# Nanobody design notes: a cyanobacterial cAMP-binding regulator

Target, cAMP-binding protein-catabolite gene activator and regulatory subunit of cAMP-dependent protein kinase, from Cyanophyceae, numbered sequentially: MLLAQEYRKWHFFDSRSNLPHRINSVWKIDSGLVKGYTLLEDGSIVTLGVWSSGEIVSRIFTNIKPYELECLTEVKASLVPWKKSEENIDLLLTYIQSVHELGIIRDYKTTDMMIIKLFDWLGKKIGKKVPNGKLIDVRLTHQDIADILGITRVTVTRNLNQLERQGRIKQNSLHRFILNEEEIWHYEI

Starting nanobody, the first reference, also numbered sequentially: QVQLVESGGGLVRTGGSLRLSCAASGSSLGWGLWKWYRQAPGLQREWIATIISGDRAYYASSVEGRFTGSRENEETVYLYLNNLEPEDTAVYYCEVNDREDGEDYWGQGTQVTVSS

Folding the sequences together gives this model.
Amino acid sequence: MLLAQEYRKWHFFDSRSNLPHRINSVWKIDSGLVKGYTLLEDGSIVTLGVWSSGEIVSRIFTNIKPYELECLTEVKASLVPWKKSEENIDLLLTYIQSVHELGIIRDYKTTDMMIIKLFDWLGKKIGKKVPNGKLIDVRLTHQDIADILGITRVTVTRNLNQLERQGRIKQNSLHRFILNEEEIWHYEI
Amino acid sequence: QVQLVESGGGLVRTGGSLRLSCAASGSSLGWGLWKWYRQAPGLQREWIATIISGDRAYYASSVEGRFTGSRENEETVYLYLNNLEPEDTAVYYCEVNDREDGEDYWGQGTQVTVSS
Repeated sequence: MLLAQEYRKWHFFDSRSNLPHRINSVWKIDSGLVKGYTLLEDGSIVTLGVWSSGEIVSRIFTNIKPYELECLTEVKASLVPWKKSEENIDLLLTYIQSVHELGIIRDYKTTDMMIIKLFDWLGKKIGKKVPNGKLIDVRLTHQDIADILGITRVTVTRNLNQLERQGRIKQNSLHRFILNEEEIWHYEI
Repeated sequence: QVQLVESGGGLVRTGGSLRLSCAASGSSLGWGLWKWYRQAPGLQREWIATIISGDRAYYASSVEGRFTGSRENEETVYLYLNNLEPEDTAVYYCEVNDREDGEDYWGQGTQVTVSS
């Protein structure tokens, strides 16, 4: 019997490529950020989730069509056979948790708060602590943020500019956002 | 900055076929989604196809089964229009979001006219 070499090695995906679909296995993310999305009948994008290291993603978790898994960074991942028992159930729960968390983020009533909560959430997934804040270690365009939040790019741009003027966020020389967490209590009334 | 140019439009009889192309020039075009739209006189612009990868695409119900989209390379996409009907008469546009700068780019359009 030939060994399933695909299951015992690392797979590497370029930023902005799509993960291949598999029918009997799932992708376990070791590093990087993956976005799942569908298209509505008018061609508009709906983001269904965002996942990072320690989480699993797969086409097999949904009957929604189309369903695509896009790498927002370089991604290192491994294939895991889906027939595993209790461990696979625990991993599936982490997949579901991230779907619900995105839903909550989109329900904030103002766009500036949606962006702040998105950056806080992504900072937990792929962030690094830096002086006076958290670096979101992914280059996100204004369109990426718009697609994830389900709002227009123009609205994202206006609110990002406002948040930068207020000192709530900034960008570093590599075009990554830094969320300023130090003064959150001083901005609330 | 990206410029998109559509070509391949023209006059064709009912039941005929055309191949439209959209070619990009300018800065790097990475991994954005290529889309095709059309606009008939007096109507709103209609989404007709989104190309995910070289051979994977999704279509509006009005054209599914008759139109096929494909990506030739990083700079060129096609739309094959088959079994054309007079109702397919429109200006056809391509659009891409460049993931490197996050901007939407549109072509000038190419006219398709289907005669009875």

Each effect reported here rests on how a structure prediction model scores the modelled interface; structures and effects alike are computed, not measured.

1. Design 1 carries two substitutions in CDR3, G102S and E103L. Predicted binding is essentially unchanged, so the reference stays as it was. In the reference, Gly102 has only marginal contact with the target, while Glu103 forms a salt bridge with the target's Arg153. After the change, Ser102 rests against the target's Thr141, but Leu103 has no charge to offer Arg153 and makes little contact with it. A neighboring salt bridge, from the binder's Glu100 to the target's Arg139, is lost as well. The new serine contact may offset some of these losses, though the pair cannot be separated.

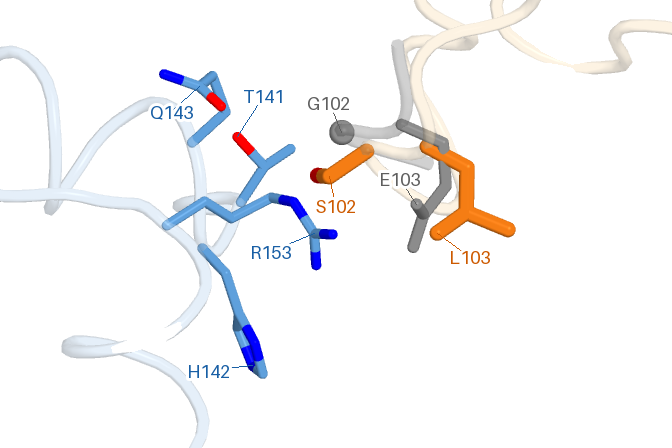
G102S and E103L in close-up, with the old side chains in gray, the new ones in orange and the target's Thr141, His142, Gln143 and Arg153 in blue. Here and below, any dashes link polar atoms that lie close in one sampled model; the discussion ignores those that don't recur across predictions.

2. Design 2 makes a single CDR3 substitution, E100L. It is predicted to stabilize the complex, and it becomes the new reference. Glu100 reaches the target's Arg139 in two ways: a hydrogen bond from its backbone and a salt bridge from its side chain. Leu100 gives up the salt bridge, keeps the backbone hydrogen bond and lays its nonpolar side chain against Arg139. Nearby, the backbone of the binder's Arg99 gains a hydrogen bond to the target's Arg16. The likely lesson is that the acidic charge at position 100 is dispensable, since the backbone contact survives without it.

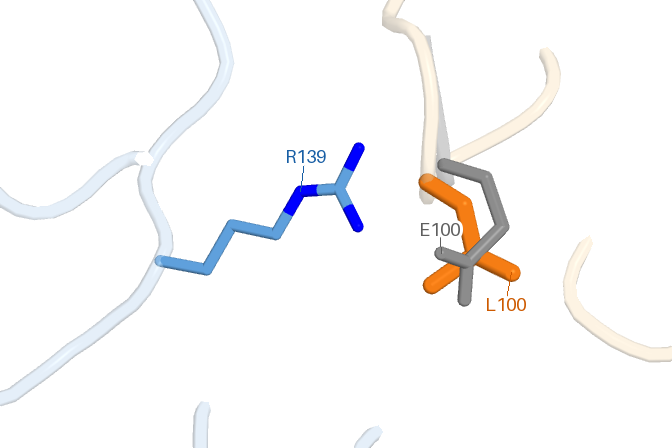
E100L in close-up beside the target's Arg139.

3. Design 3 substitutes one CDR2 residue, I52V, on the reference that now contains Leu100. Predicted binding is unchanged, and the substitution is not carried forward. Ile52 sits against the target's Asn18 and Glu68, and Val52 touches the same two residues. Valine is only slightly smaller than isoleucine and just as nonpolar, which probably explains why so little happens.

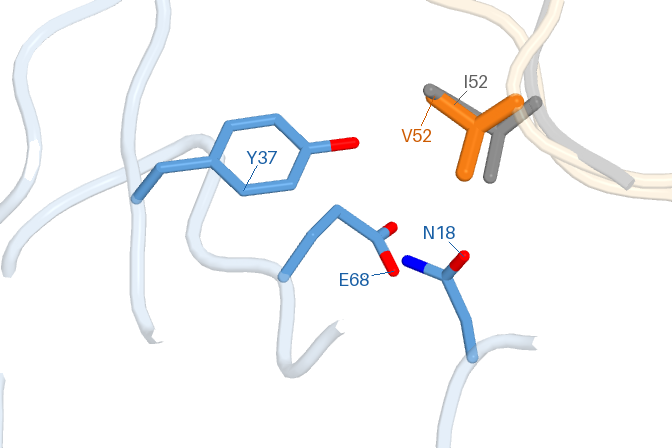
I52V in close-up, with the target's Asn18, Tyr37 and Glu68.

4. Design 4 places a proline in CDR3 with R99P. It is predicted to destabilize the complex severely, and the reference is kept. Arg99 forms a salt bridge with the target's Glu70 and lies along the target's Arg16, to which its backbone also hydrogen-bonds, despite the like charges. With Pro99 the model cannot settle on a dependable placement, so no new contacts can be read. Proline has neither a positive charge for Glu70 nor a backbone N–H, and either lack could contribute.

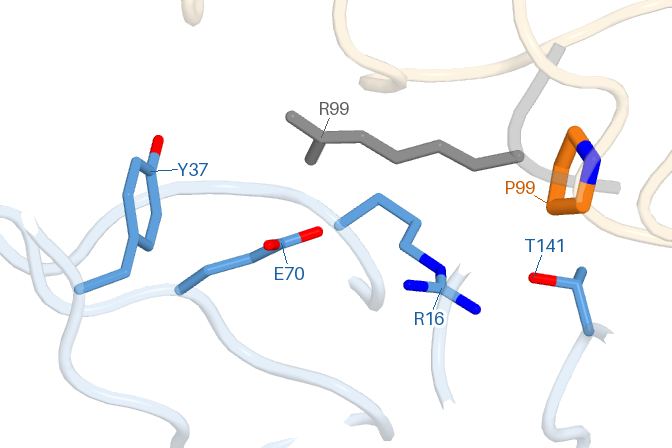
R99P in close-up, with the target's Arg16, Tyr37, Glu70 and Thr141.

5. Design 5 makes the CDR2 substitution S53P. Predicted binding is unchanged, and Ser53 remains in the reference. Ser53 only grazes the target's Asn18; Pro53 touches Asn18 and Arg16 just as lightly. Two binder neighbors do gain contacts, Trp31 with the target's Ser17 and Arg56 with its His21. These additions do not register as a predicted gain, and the contacts do not say why.

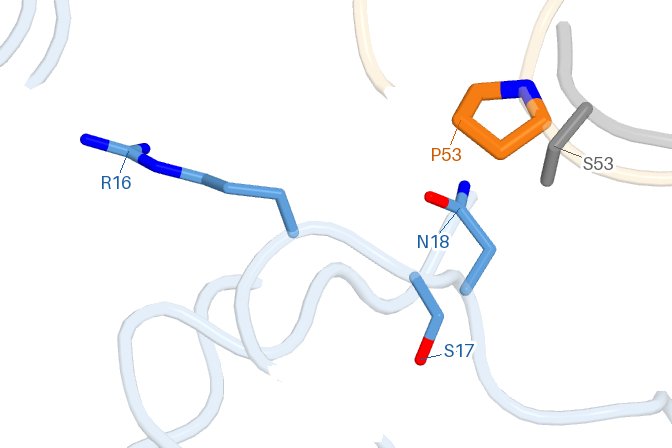
S53P in close-up, with the target's Arg16, Ser17 and Asn18.

6. Design 6 combines two CDR2 substitutions, R56Q and Y58M. Together they are predicted to destabilize the complex by a large margin, and neither is kept. Arg56 forms a salt bridge with the target's Glu68, while Tyr58 hydrogen-bonds to that same glutamate and covers the target's Leu39 and Pro66. The model finds no reliable placement for the double variant. Glutamine lacks arginine's charge and methionine lacks tyrosine's hydroxyl, so Glu68 probably loses partners on both sides; the share of each substitution remains open.

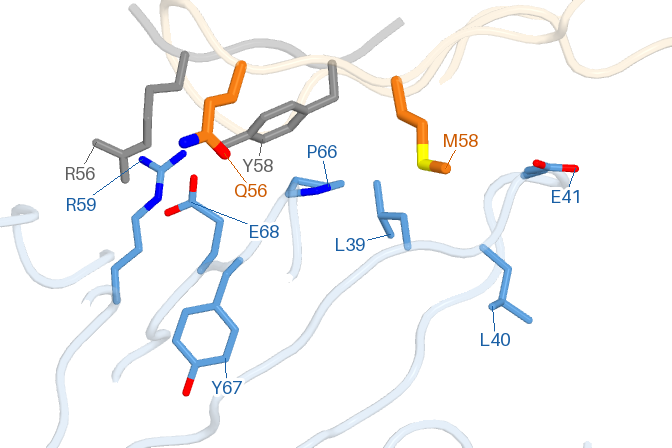
Y58M and R56Q in close-up, with the target's Leu39, Leu40, Glu41, Arg59, Pro66, Tyr67 and Glu68.

7. Design 7 pairs R56Q with a different CDR2 substitution, Y58F. Predicted binding is again strongly reduced, and the reference does not move. The contacts at stake are the same: the Arg56 salt bridge to the target's Glu68, and Tyr58's hydrogen bond to Glu68 and packing over Leu39 and Pro66. Phenylalanine retains the aromatic ring but not the hydroxyl, and here too the predicted placement is unreliable. An aromatic ring at 58 is evidently not enough to rescue the pair.

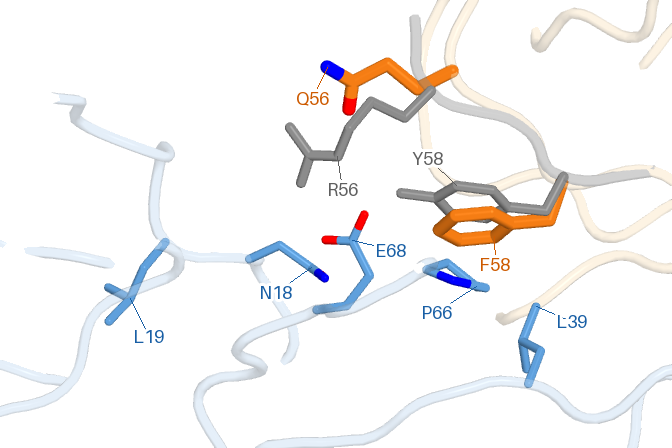
Y58F and R56Q, with the variant laid onto the earlier design's pose, near the target's Asn18, Leu19, Leu39, Pro66 and Glu68.

8. Design 8 returns to CDR3 with R99S. It is predicted to destabilize the complex, and Arg99 stays. The arginine's salt bridge with the target's Glu70 and its contact with Arg16 are both at risk, and the model gives no trustworthy position for the variant. Serine is short and uncharged, so it probably cannot replace the attraction to Glu70.

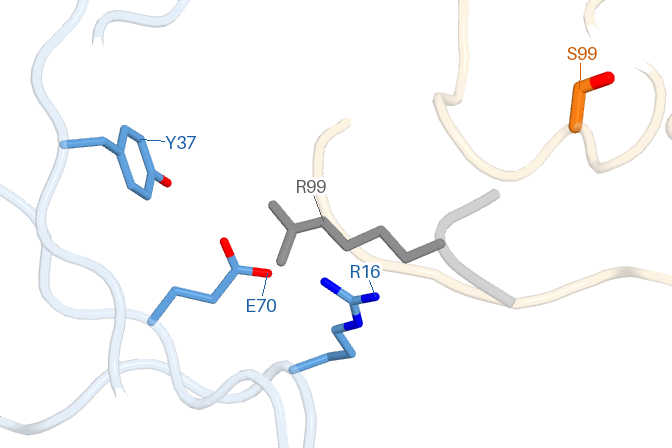
R99S, with the variant laid onto the earlier design's pose, near the target's Arg16, Tyr37 and Glu70.

9. Design 9 joins two CDR2 substitutions already seen singly, I52V and S53P. Together they are predicted to stabilize the complex, and both enter the reference. Val52 still lies against the target's Glu68 but leaves Asn18, which Pro53 now covers along with Ser17. The binder's Trp31 also reaches Ser17, while the backbone hydrogen bond from Arg99 to the target's Arg16 disappears. Each substitution alone left predicted binding unchanged, so the improvement belongs to the pair; perhaps the smaller valine lets the proline sit closer to the target.

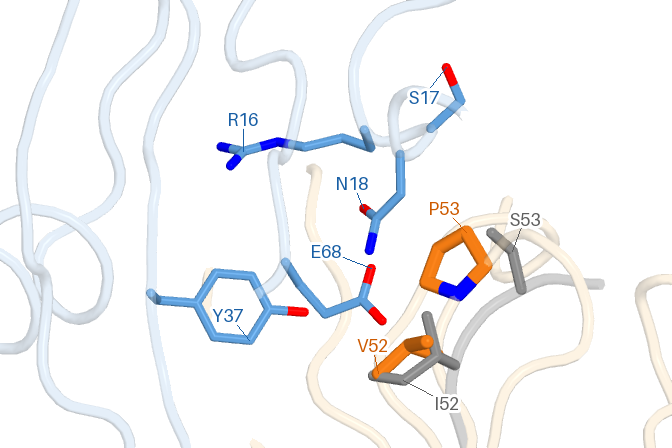
I52V and S53P in close-up, with the target's Arg16, Ser17, Asn18, Tyr37 and Glu68.

10. Design 10 tests the CDR2 substitution R56Q by itself. Predicted binding is reduced, and Arg56 is retained. Arg56 holds the target's Glu68 through a salt bridge and also rests on His21; Gln56 only brushes Glu68. Arg99's backbone regains its hydrogen bond to the target's Arg16, but that does not make up the difference. Loss of the positive charge facing Glu68 is the simplest explanation.

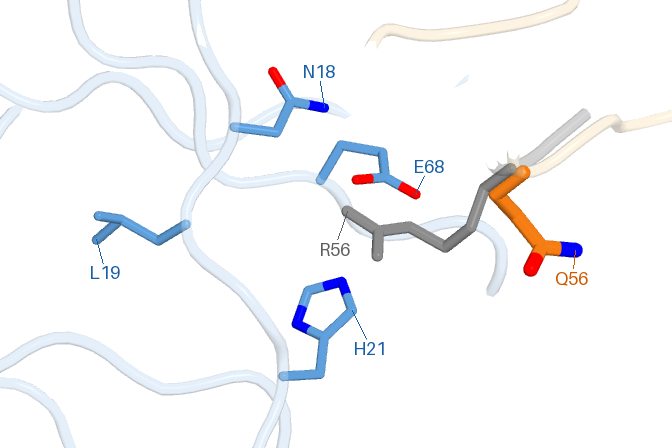
R56Q in close-up, with the target's Asn18, Leu19, His21 and Glu68.

11. Design 11 changes CDR3 with L100P. It is predicted to destabilize the complex, so Leu100 remains. Leu100 hydrogen-bonds through its backbone to the target's Arg139 and packs against it; Pro100 instead lies on the target's His175. The whole binder shifts in the model. Asn97 gains contacts with the target's Gln143 and Asp144, but Trp31 leaves Ser17 and Val52 leaves Glu68. Since proline has no backbone N–H and restricts the chain, it may not suit the loop shape that the reference uses.

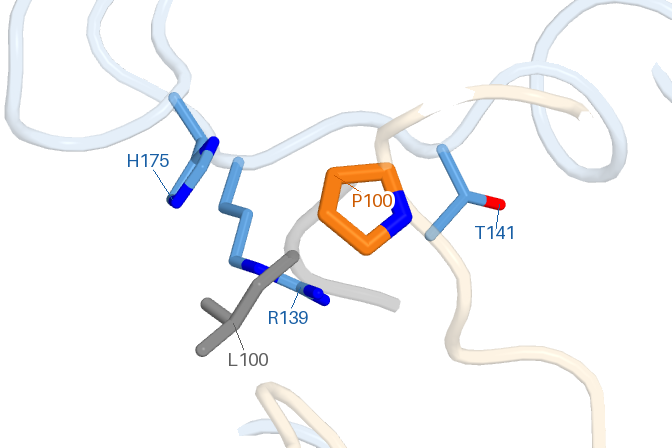
L100P, with the old binder laid onto the new pose, near the target's Arg139, Thr141 and His175.

12. Design 12 enlarges a CDR2 side chain with T50Q. Predicted binding is greatly reduced, and the substitution is dropped. Thr50 packs on the target's Leu39, and so does Gln50. The binder's Lys35 even gains a hydrogen bond to the backbone of the target's Gly43, and Arg99's backbone gains one to Arg16. The listed contacts therefore do not explain the loss; a longer, more polar side chain beside a leucine may simply fit poorly.

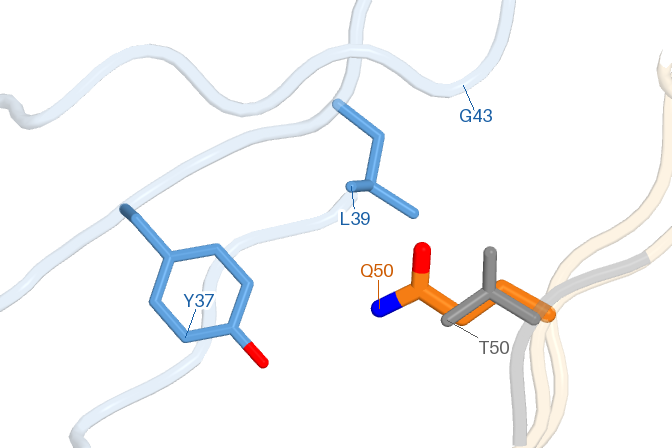
T50Q in close-up, with the target's Tyr37, Leu39 and Gly43.

13. Design 13 trims the same CDR2 position with T50S. It is predicted to destabilize the complex, and Thr50 is kept. Ser50 makes only slight contact with the target's Leu39, and the backbone hydrogen bond from Leu100 to the target's Arg139 is lost. Serine lacks threonine's methyl group, so it probably offers Leu39 too little nonpolar surface.

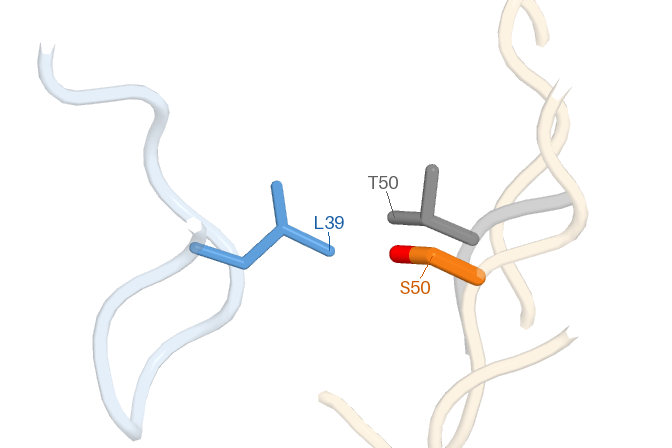
T50S in close-up beside the target's Leu39.

14. Design 14 reverses a charge in CDR3 with D101R. Predicted binding is improved, and Arg101 joins the reference. Asp101 lies at the margin of the target's Arg139 and Thr141, and Arg101 does little more than graze Arg139, so its own contacts do not explain the gain. The changes appear next door: Arg99's side chain hydrogen-bonds to the backbone of the target's Arg16 and packs on Glu70, it no longer sits near the like-charged Lys35 of the target, and Leu100 packs on Arg16. An indirect effect through these neighbors seems plausible.

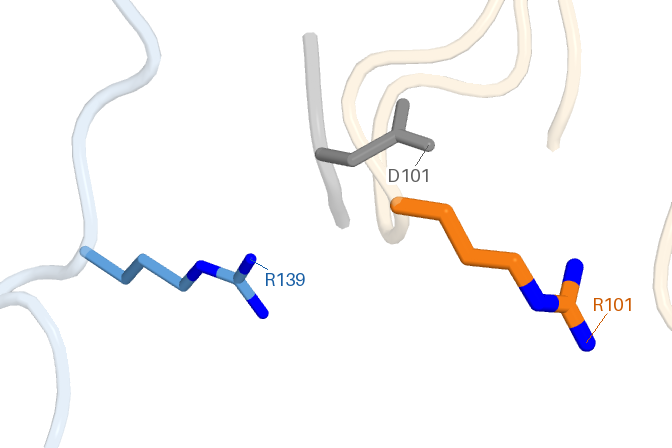
D101R in close-up beside the target's Arg139.

15. Design 15 removes one hydroxyl group from CDR2 with Y58F. It is predicted to destabilize the complex severely, and Tyr58 stays. Tyr58 covers the target's Leu39 and Pro66 and hydrogen-bonds to Glu68. Phe58 could in principle cover the same surface, yet the model gives it no dependable placement. With the hydroxyl as the only group removed, the lost hydrogen bond to Glu68 is the likely cause.

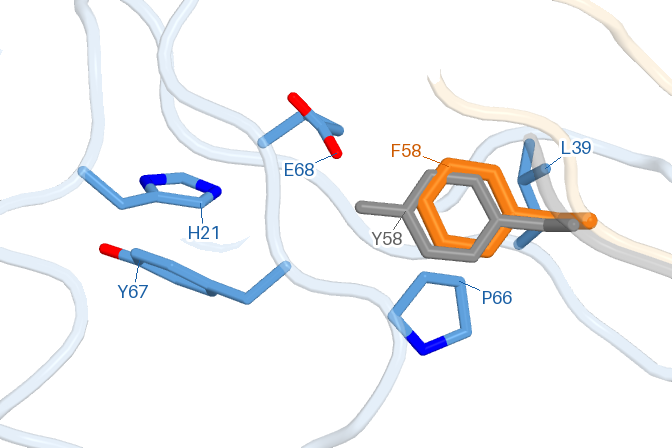
Y58F in close-up, with the target's His21, Leu39, Pro66, Tyr67 and Glu68.

16. Design 16 makes the CDR3 substitution R99H. Predicted binding is strongly reduced, and the reference keeps Arg99. His99 still packs on the target's Arg16 and hydrogen-bonds to Glu70, but the salt bridge to Glu70 and the side-chain hydrogen bond to Arg16's backbone are gone. Histidine is shorter and usually mostly neutral, so it is probably a weak substitute for arginine's lasting charge.

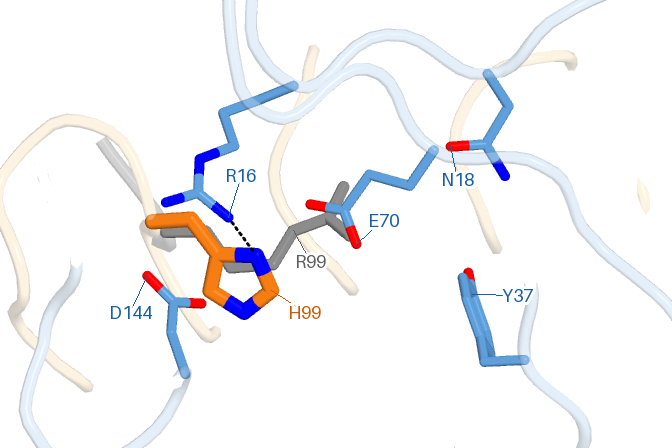
R99H in close-up, with the target's Arg16, Asn18, Tyr37, Glu70 and Asp144.

17. Design 17 swaps one basic CDR2 residue for another, R56K. It is predicted to destabilize the complex, and Arg56 is retained. Arg56 forms a salt bridge with the target's Glu68, hydrogen-bonds to the backbone of Leu19 and packs on His21. Lys56 keeps the positive charge but barely meets Glu68, and the other contacts vanish. Charge alone is apparently insufficient here; arginine's larger side chain, with more hydrogen-bonding groups, seems to matter too.

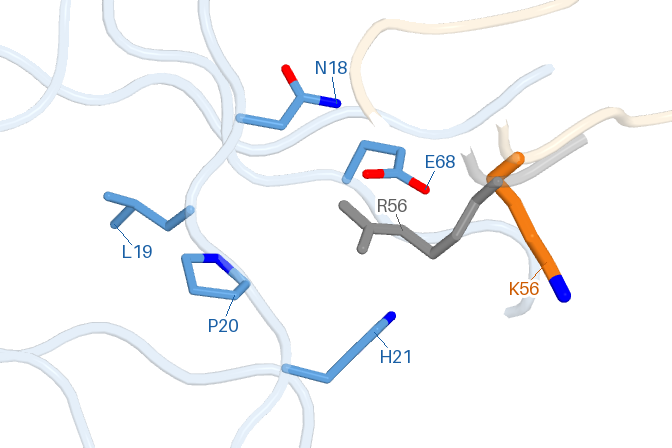
R56K in close-up, with the target's Asn18, Leu19, Pro20, His21 and Glu68.

The best design overall is the reference set by design 14, which carries E100L, I52V, S53P and D101R. Its predicted binding is far better than that of the starting nanobody, although the modelled interface earns only moderate confidence.

Final nanobody sequence: QVQLVESGGGLVRTGGSLRLSCAASGSSLGWGLWKWYRQAPGLQREWIATIVPGDRAYYASSVEGRFTGSRENEETVYLYLNNLEPEDTAVYYCEVNDRLRGEDYWGQGTQVTVSS

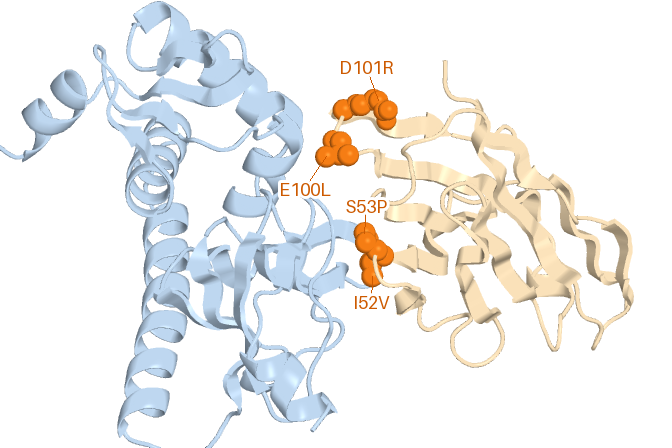
The whole final complex, with the target in pale blue, the binder in pale orange and the side chains that differ from the start as orange spheres.

What does this target want from a binder? The predictions favor a CDR2 and a CDR3 that each answer an acidic residue of the target. In CDR2, position 56 calls for arginine to engage Glu68: glutamine and lysine both fall short. Position 58 calls for tyrosine, whose ring covers Leu39 and Pro66 while its hydroxyl serves Glu68; phenylalanine alone is not enough, and methionine was tried only alongside R56Q. Position 50, facing Leu39, favors threonine over both the smaller serine and the longer glutamine. Valine at 52 and proline at 53 are favored as a pair, since neither helps alone.

In CDR3, position 99 needs arginine to meet Glu70 beside Arg16; proline, serine and histidine are all predicted to do worse. At position 100 leucine is favored over glutamate and proline, so a salt bridge to Arg139 is not essential. Arginine at 101 is favored over aspartate, for reasons its own contacts leave unclear. The main things to avoid are losing the positive charge at 56 or 99, removing the hydroxyl at 58, and placing proline at 99 or 100.